Changing a nanobody against a Nocardiaceae acyl-CoA thioesterase

The target is an acyl-CoA thioesterase from Nocardiaceae, possibly a single domain of it: MGKTYTCEIEVRWADFDQLGHVNNVKYLEYAQEARIRFFSACLHEAFGRRESRMVIRKNEIEYLRPYDDLTEPLYIDIELTNIGRTSYTVRHRMHSAAGVVFAQAEAVMVNFDPRTGTSIPLSGGERAALLDYLVEESVN

The starting binder is a nanobody, numbered sequentially along its chain: QVQLQESGGGLVQAGGSLRLSCVASGRLTDDVVTVWFRQAPGKERKFVAAILDERLDFAESVKGRFTISRDNAKNTVHLQMNSLKPEDTAVYYCHSLDFSRDQHYWGKGTQVTVSS

Structure prediction before any mutation:
Amino acid sequence: MGKTYTCEIEVRWADFDQLGHVNNVKYLEYAQEARIRFFSACLHEAFGRRESRMVIRKNEIEYLRPYDDLTEPLYIDIELTNIGRTSYTVRHRMHSAAGVVFAQAEAVMVNFDPRTGTSIPLSGGERAALLDYLVEESVN
Amino acid sequence: QVQLQESGGGLVQAGGSLRLSCVASGRLTDDVVTVWFRQAPGKERKFVAAILDERLDFAESVKGRFTISRDNAKNTVHLQMNSLKPEDTAVYYCHSLDFSRDQHYWGKGTQVTVSS
């Protein structure tokens, strides 16, 4: 089945709100950082073009448990849940070293031509690279 | 349900040719992308070639030597491999995504061995 890409995110004390939890907006920033690292480490060779051409069409995030302990490293697992004609969907699981999940996000990334304002089909090479990270889950 | 089956692999001398087939056992729509990739023992899987509608894509290492085509009447995608080299030795797999059904199909692979 598909691989998982995992990275550690640096959470700063300034990221915490007055309730002692990571600010909800920061989770989206962490997700973006993880996607940038994923692209650079795993996809860059296959995509071979400037990163500004991959845009987010949709973001969804669930806040499952507060992250409130700066001494615990925050990890993000990245997997793909869908590969479309012009797009792919990235799942982000934000968790502790012990596996406690704080948040889960999905982002739909679109291969976009800014000069024409239209989406572009993924190439075969791009698909092959994405397929390495696709988690096939059939939900009835 | 639908399964993909690769065939056409075997042993061939360097400089020779082989034609691989990826056949779907059931109904696919006309809206399908098929990707060939290969994996040598102990190595990562590598992209070889893909076909989506009229778009053909090839890995740099096989450009000019391999061609890819689709026969929709027979639910088959062909990979024609010419001027084979020992470095082309690998298990070759196909994968198809039917966009209309949002369904992924995997083949089990076929061995290609190129002797010097």

All structures and binding effects here are computed, not measured.

What does L52E/F99H do to the binder's affinity for the target?

Result: It lowers predicted affinity. In CDR2, the binder's L52 only grazes the target, whereas E52 forms a salt bridge with target R85. Binder D53 loses its own bridge to that arginine, so the new one may be just a replacement. In CDR3, F99 lies against target G84, R85 and R127. H99 keeps G84 and R85 but leaves R127, which binder V35 now touches. Neither change can be blamed alone, and the starting design remains the baseline.

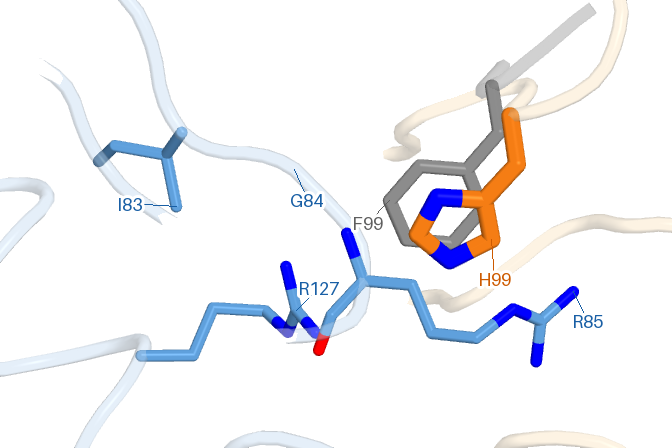
F99H near target G84, R85 and R127, with the old side chain in gray, the new one in orange and target residues in blue. These views use one predicted model apiece and draw its polar contacts as dashes; the text goes by what most predictions agree on, which may be fewer bonds.

Briefly, how does H104Y affect binding?

Result: It severely impairs predicted binding. The binder's H104, in CDR3, rests against target L134. With tyrosine there, the binder has no reliable modelled pose. The larger ring may not fit, but there are no new contacts to check that idea against. H104 stays.

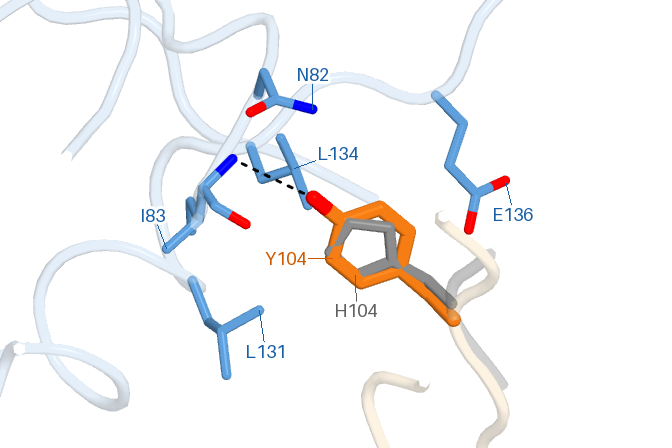
H104Y with target N82, I83, L131, L134 and E136.

Does the D53S variant gain or lose affinity compared with the baseline?

Result: It loses predicted affinity. The binder's D53, in CDR2, forms a salt bridge with target R85. Serine is shorter and uncharged, so it cannot supply that pairing, and the variant's placement is uncertain. Losing the bridge is the likely cost, and the aspartate is kept.

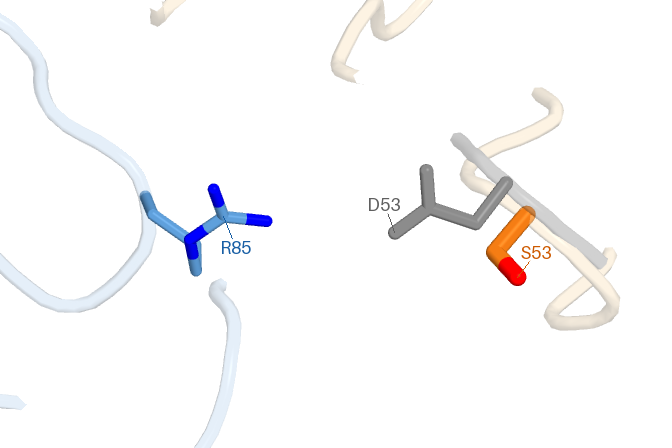
D53S beside target R85.

Is F99S likely to strengthen or weaken binding?

Result: It is predicted to weaken it. The binder's F99 spreads its ring over target G84, R85 and R127, where the exposed glycine backbone and long arginine side chains offer surfaces to lean on. Serine is small and polar, and probably covers too little of this patch. No dependable pose emerges, and the baseline stands.

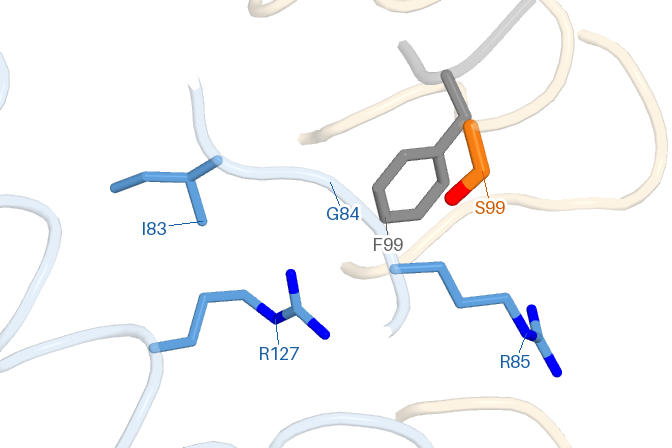
F99S with target I83, G84, R85 and R127.

So, is D31E good or bad news for binding?

Result: It is neutral news, with predicted binding about the same. The binder's D31, in CDR1, forms a salt bridge with target R85, and E31 does too. The flexible arginine can apparently accommodate an acid that is one carbon longer. With nothing gained, the baseline keeps D31.

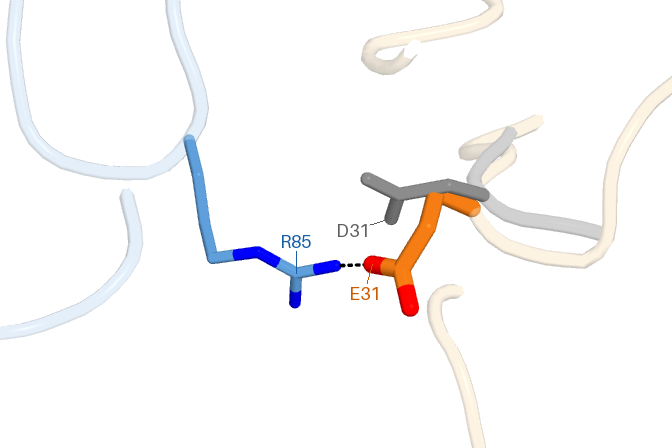
D31E beside target R85.

Is binding increased, decreased or unchanged with D102N?

Result: Predicted binding is increased. In CDR3, the binder's D102 makes only glancing contact with N82, on a target strand, while N102 hydrogen-bonds to it. Binder W106 also comes to rest against target M1. Asparagine has nearly the shape of aspartate but drops the charge and adds a hydrogen-bond donor, and either difference could help. D102N joins the baseline.

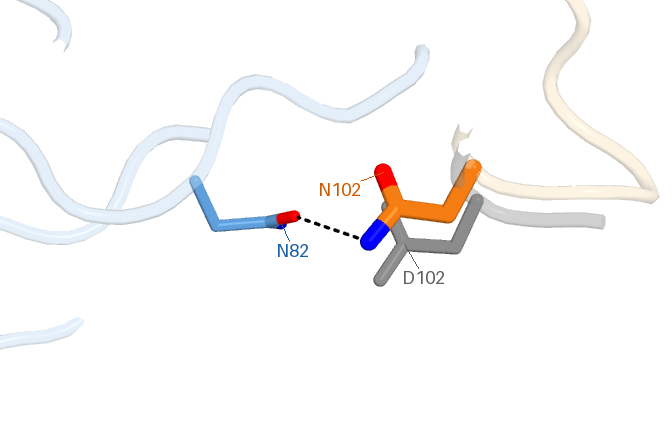
D102N beside target N82.

What does V33Q/F99L do to affinity?

Result: It sharply lowers predicted affinity. The binder's V33, in CDR1, sits against target R127, and Q33 hydrogen-bonds to it instead. Binder L99 holds target G84 and R85 but lacks the phenylalanine's contact with R127.

The surroundings shift too. Binder V35, L52 and L97 pick up target R127, S123 and G84 respectively, while binder A50 leaves target G124 and binder D57 no longer nestles against target S123. The new hydrogen bond may come at the price of a poorer overall fit, though this trial cannot separate the two changes. Both are dropped.

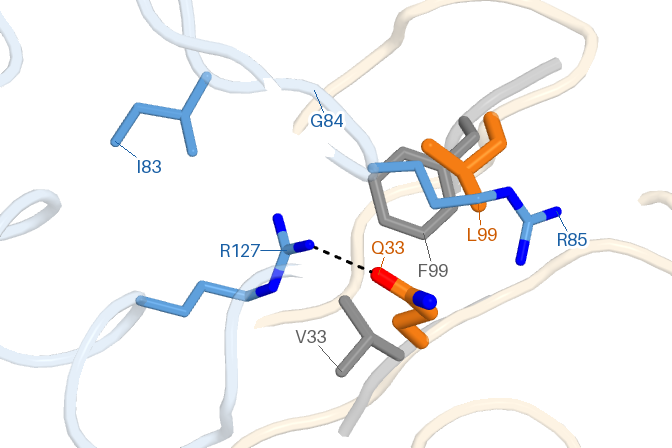
V33Q/F99L with target I83, G84, R85 and R127.

In short, what is the effect of A50G on binding?

Result: It improves predicted binding. The binder's A50, in CDR2, presses against G124 in a target helix, while G50 hardly reaches it. Binder D57 gains a hydrogen bond to the backbone of target G125, and binder W106 loses its contact with target M1. Removing the methyl group plausibly lets the helix settle closer to D57. A50G is carried forward alongside D102N.

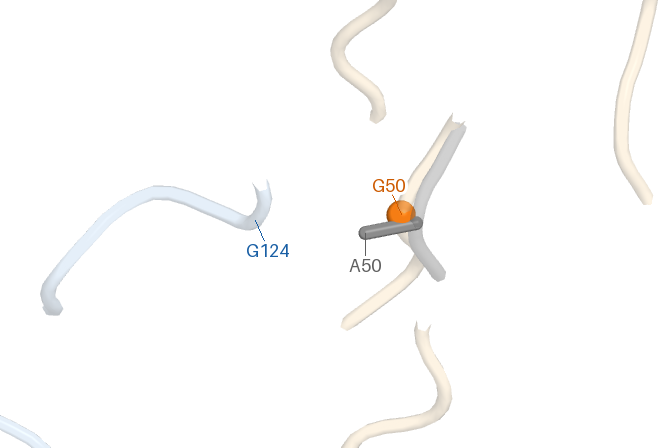
A50G beside target G124.

Compared with the baseline, does the R55M/L56I variant gain or lose affinity?

Result: It gains predicted affinity. Both changes are in the binder's CDR2. R55 touches target P121, and M55 lies along both P121 and S123. Neither leucine nor isoleucine at binder position 56 makes a lasting contact, but neighboring D57 adds a hydrogen bond to target S123.

A flexible, nonpolar methionine should suit the proline ring, and it removes a positive charge from an arginine-rich neighborhood. Still, I56 could help by shaping the loop, so the credit belongs to the pair. Both enter the baseline.

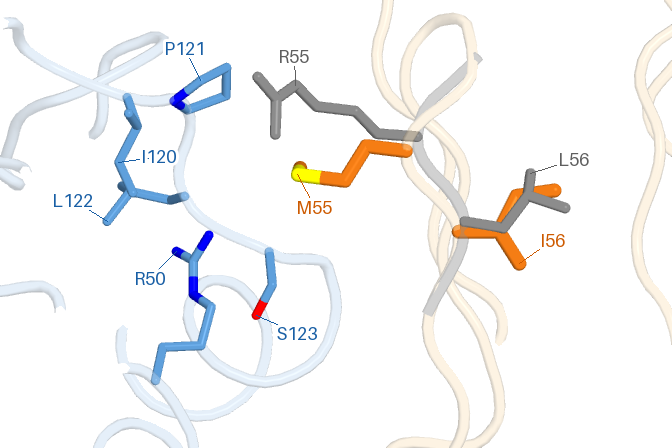
R55M/L56I with target R50, I120, P121, L122 and S123.

Is the G50L variant likely to gain or lose affinity?

Result: It is predicted to lose a great deal. Binder L50 makes firm contact with target G124, which glycine only brushes. However, binder D57 loses its hydrogen bond to target S123 and its close fit against S123 and G124. The leucine seems to act as a wedge, gaining a contact at its neighbor's expense. G50 stays.

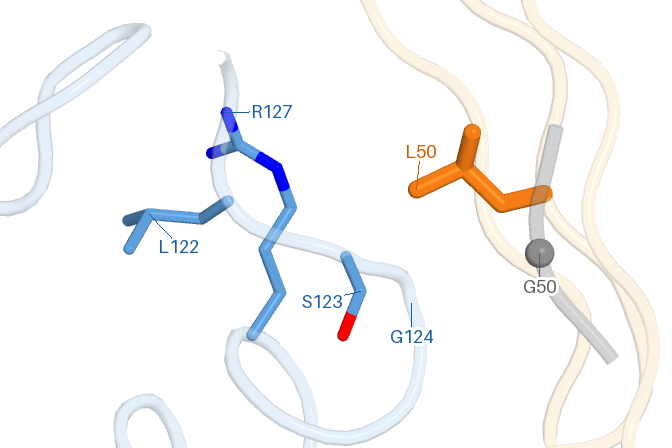
G50L with target L122, S123, G124 and R127.

What kind of news is D57V for binding?

Result: Very bad news, as predicted binding falls steeply. The binder's D57, in CDR2, fits against target S123 and G124 and hydrogen-bonds to S123 and the backbone of G124 and G125. An aspartate is well suited to the start of a helix, where backbone NH groups need partners. Valine's side chain cannot accept those bonds, which may be why no convincing pose is found. The baseline keeps D57.

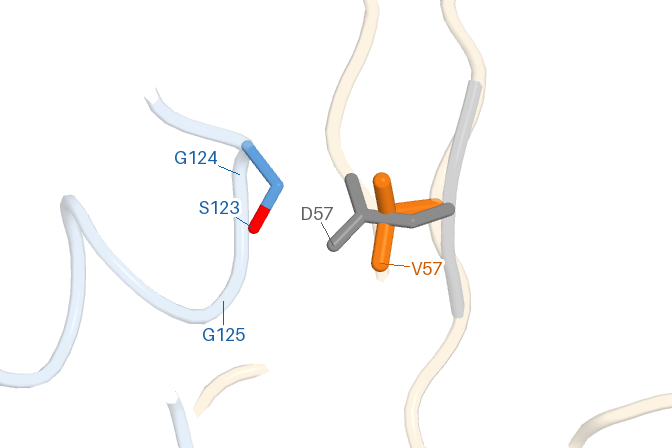
D57V laid onto the earlier design's pose, with target S123, G124 and G125.

Does N102K leave binding increased, decreased or unchanged?

Result: Predicted binding is essentially unchanged. The binder's N102 hydrogen-bonds to target N82, whereas K102 gives that up and only skims target S138. The bond therefore looks dispensable. Since asparagine and lysine fare alike, the earlier gain may owe more to removing aspartate's negative charge. N102 remains in the baseline.

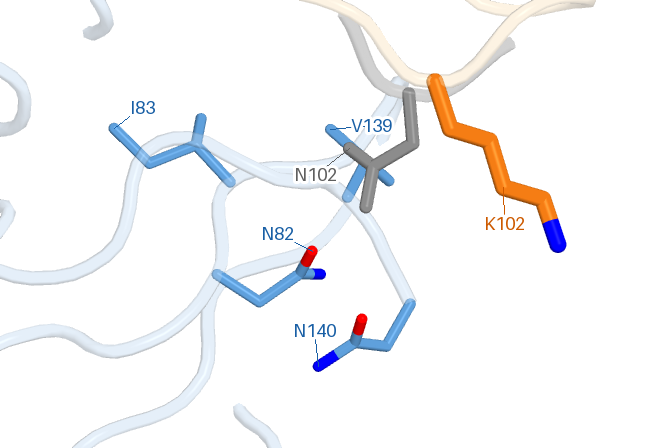
N102K with target N82, I83, V139 and N140.

What does V33T do to the binder's affinity?

Result: Nothing meaningful, as predicted affinity holds steady. Binder T33 rests against target R127 just as V33 does, and binder V35 gains a contact with target G124. Threonine shares valine's compact, branched shape, which may matter more here than being wholly nonpolar. The baseline keeps V33.

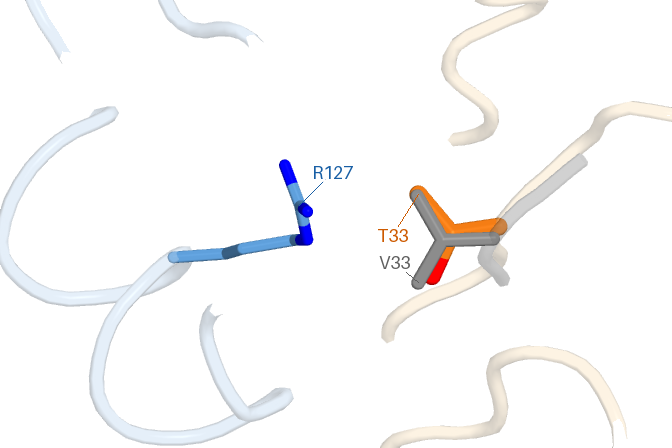
V33T beside target R127.

Briefly, what does D57M mean for binding?

Result: It greatly impairs predicted binding. Methionine cannot reproduce the hydrogen bonds from binder D57 to target S123, G124 and G125, and the variant has no trustworthy pose. A long, flexible nonpolar side chain fares as poorly as the short, branched valine, suggesting that this site depends on the aspartate's polar tip. D57 stays.

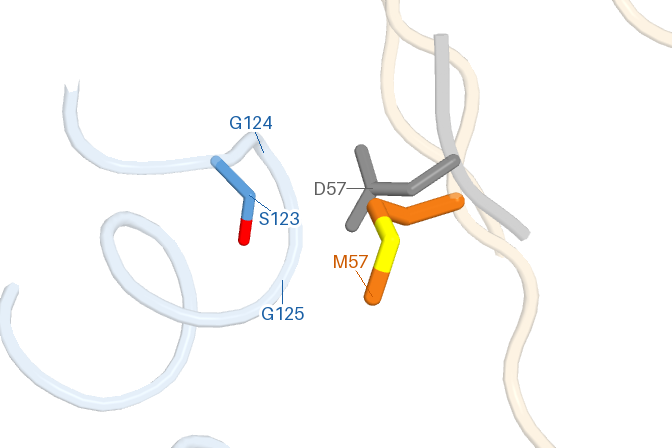
D57M with target S123, G124 and G125.

Does the D31L/F99Y variant gain or lose affinity against the baseline?

Result: It loses much of its predicted affinity. Binder Y99 keeps the ring's contacts with target G84, R85 and R127 and adds a hydrogen bond to R127. Binder L31, though, gives up the salt bridge to target R85 and finds no stable partner, and binder D53 loses its bridge as well. Stripping R85 of its acidic partners is a plausible cause, but tyrosine is not tested alone and could contribute. Neither change is kept.

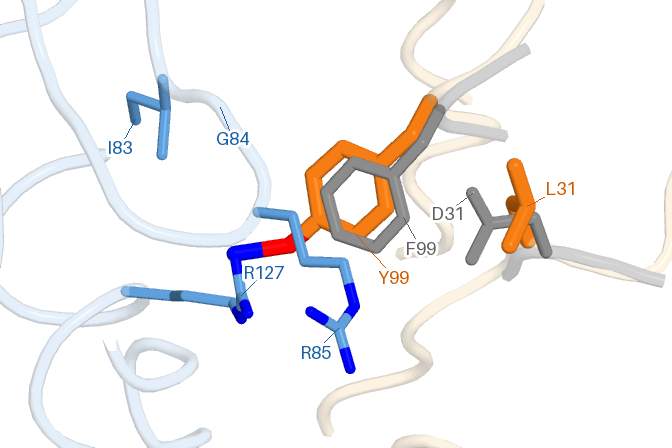
D31L/F99Y with target I83, G84, R85 and R127.

Is G50T likely to raise or lower affinity?

Result: It is predicted to lower it heavily. The binder's G50 lies just within reach of target G124, and with threonine there the complex cannot be placed with confidence. Glycine beats alanine, while leucine and threonine both fall far behind, so the likeliest reading is that there is little room for a side chain. The baseline is unchanged.

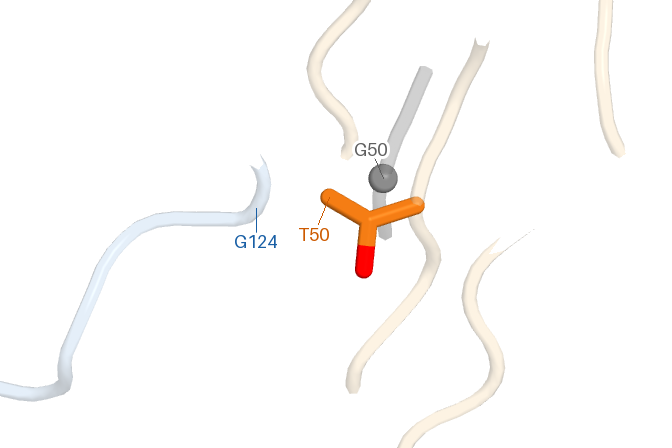
G50T beside target G124.

And is F99L good or bad news for binding?

Result: Neither, with predicted binding about level. Binder L99 keeps the contacts with target G84 and R85 and loses the one with R127. A sizeable nonpolar side chain seems sufficient even without a ring. This also points to V33Q, or its pairing with leucine, as the trouble in V33Q/F99L, although that trial used an earlier baseline. F99 is retained.

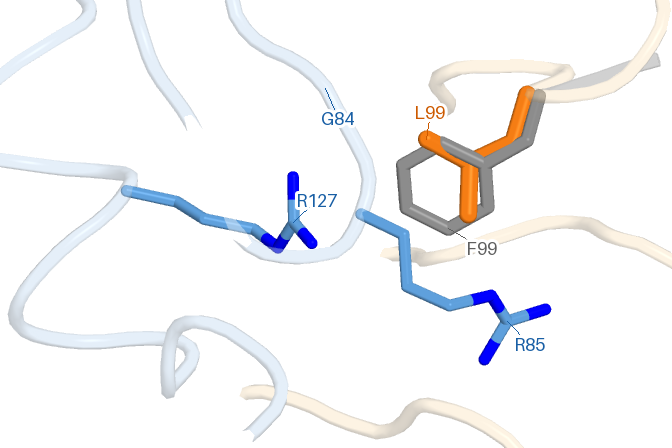
F99L with target G84, R85 and R127.

The best design overall carries A50G/R55M/L56I/D102N. Its modelled interface is confident, and it is predicted to bind far better than the starting design.

Its sequence is: QVQLQESGGGLVQAGGSLRLSCVASGRLTDDVVTVWFRQAPGKERKFVAGILDEMIDFAESVKGRFTISRDNAKNTVHLQMNSLKPEDTAVYYCHSLDFSRNQHYWGKGTQVTVSS

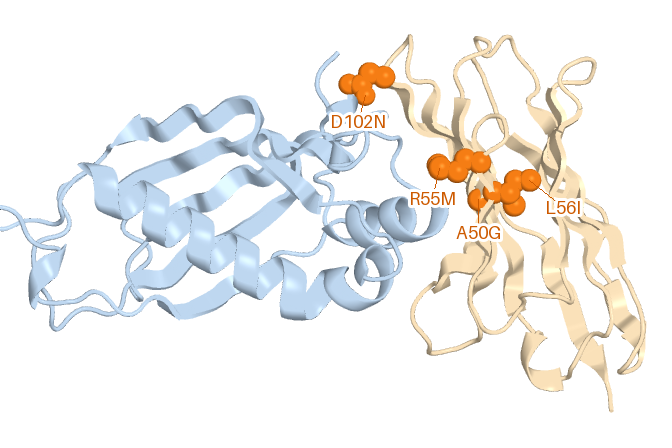
The whole final complex, with the target in pale blue, the binder in pale orange and side chains that differ from the start as orange spheres.

So what does this target want from a binder? The predictions favor a close, polar fit at target S123, G124 and G125. That means aspartate at binder position 57 to accept hydrogen bonds and glycine at 50 to leave room. Nearby, they favor M55 against target P121 and S123, taken together with I56.

Around target R85, the predictions favor acids on the binder, with aspartate at 53 and either aspartate or glutamate at 31. Binder position 99 does well with phenylalanine or leucine over target G84 and R85, and 33 with a compact valine or threonine against target R127. At binder position 102, asparagine is preferred to aspartate, and lysine does about as well as asparagine.

The rest of the modelled interface includes binder F37, F47 and H95 along the target helix from G124 to L131, and salt bridges from binder E44 and E60 to target K3 and R49. No trial varies these, so their preferences remain open.

The predictions argue against nonpolar replacements at binder position 57, bulk at 50, serine at 53 or 99, and tyrosine in place of H104. They also discourage chasing a new contact when it displaces the existing ones around target R85 or S123.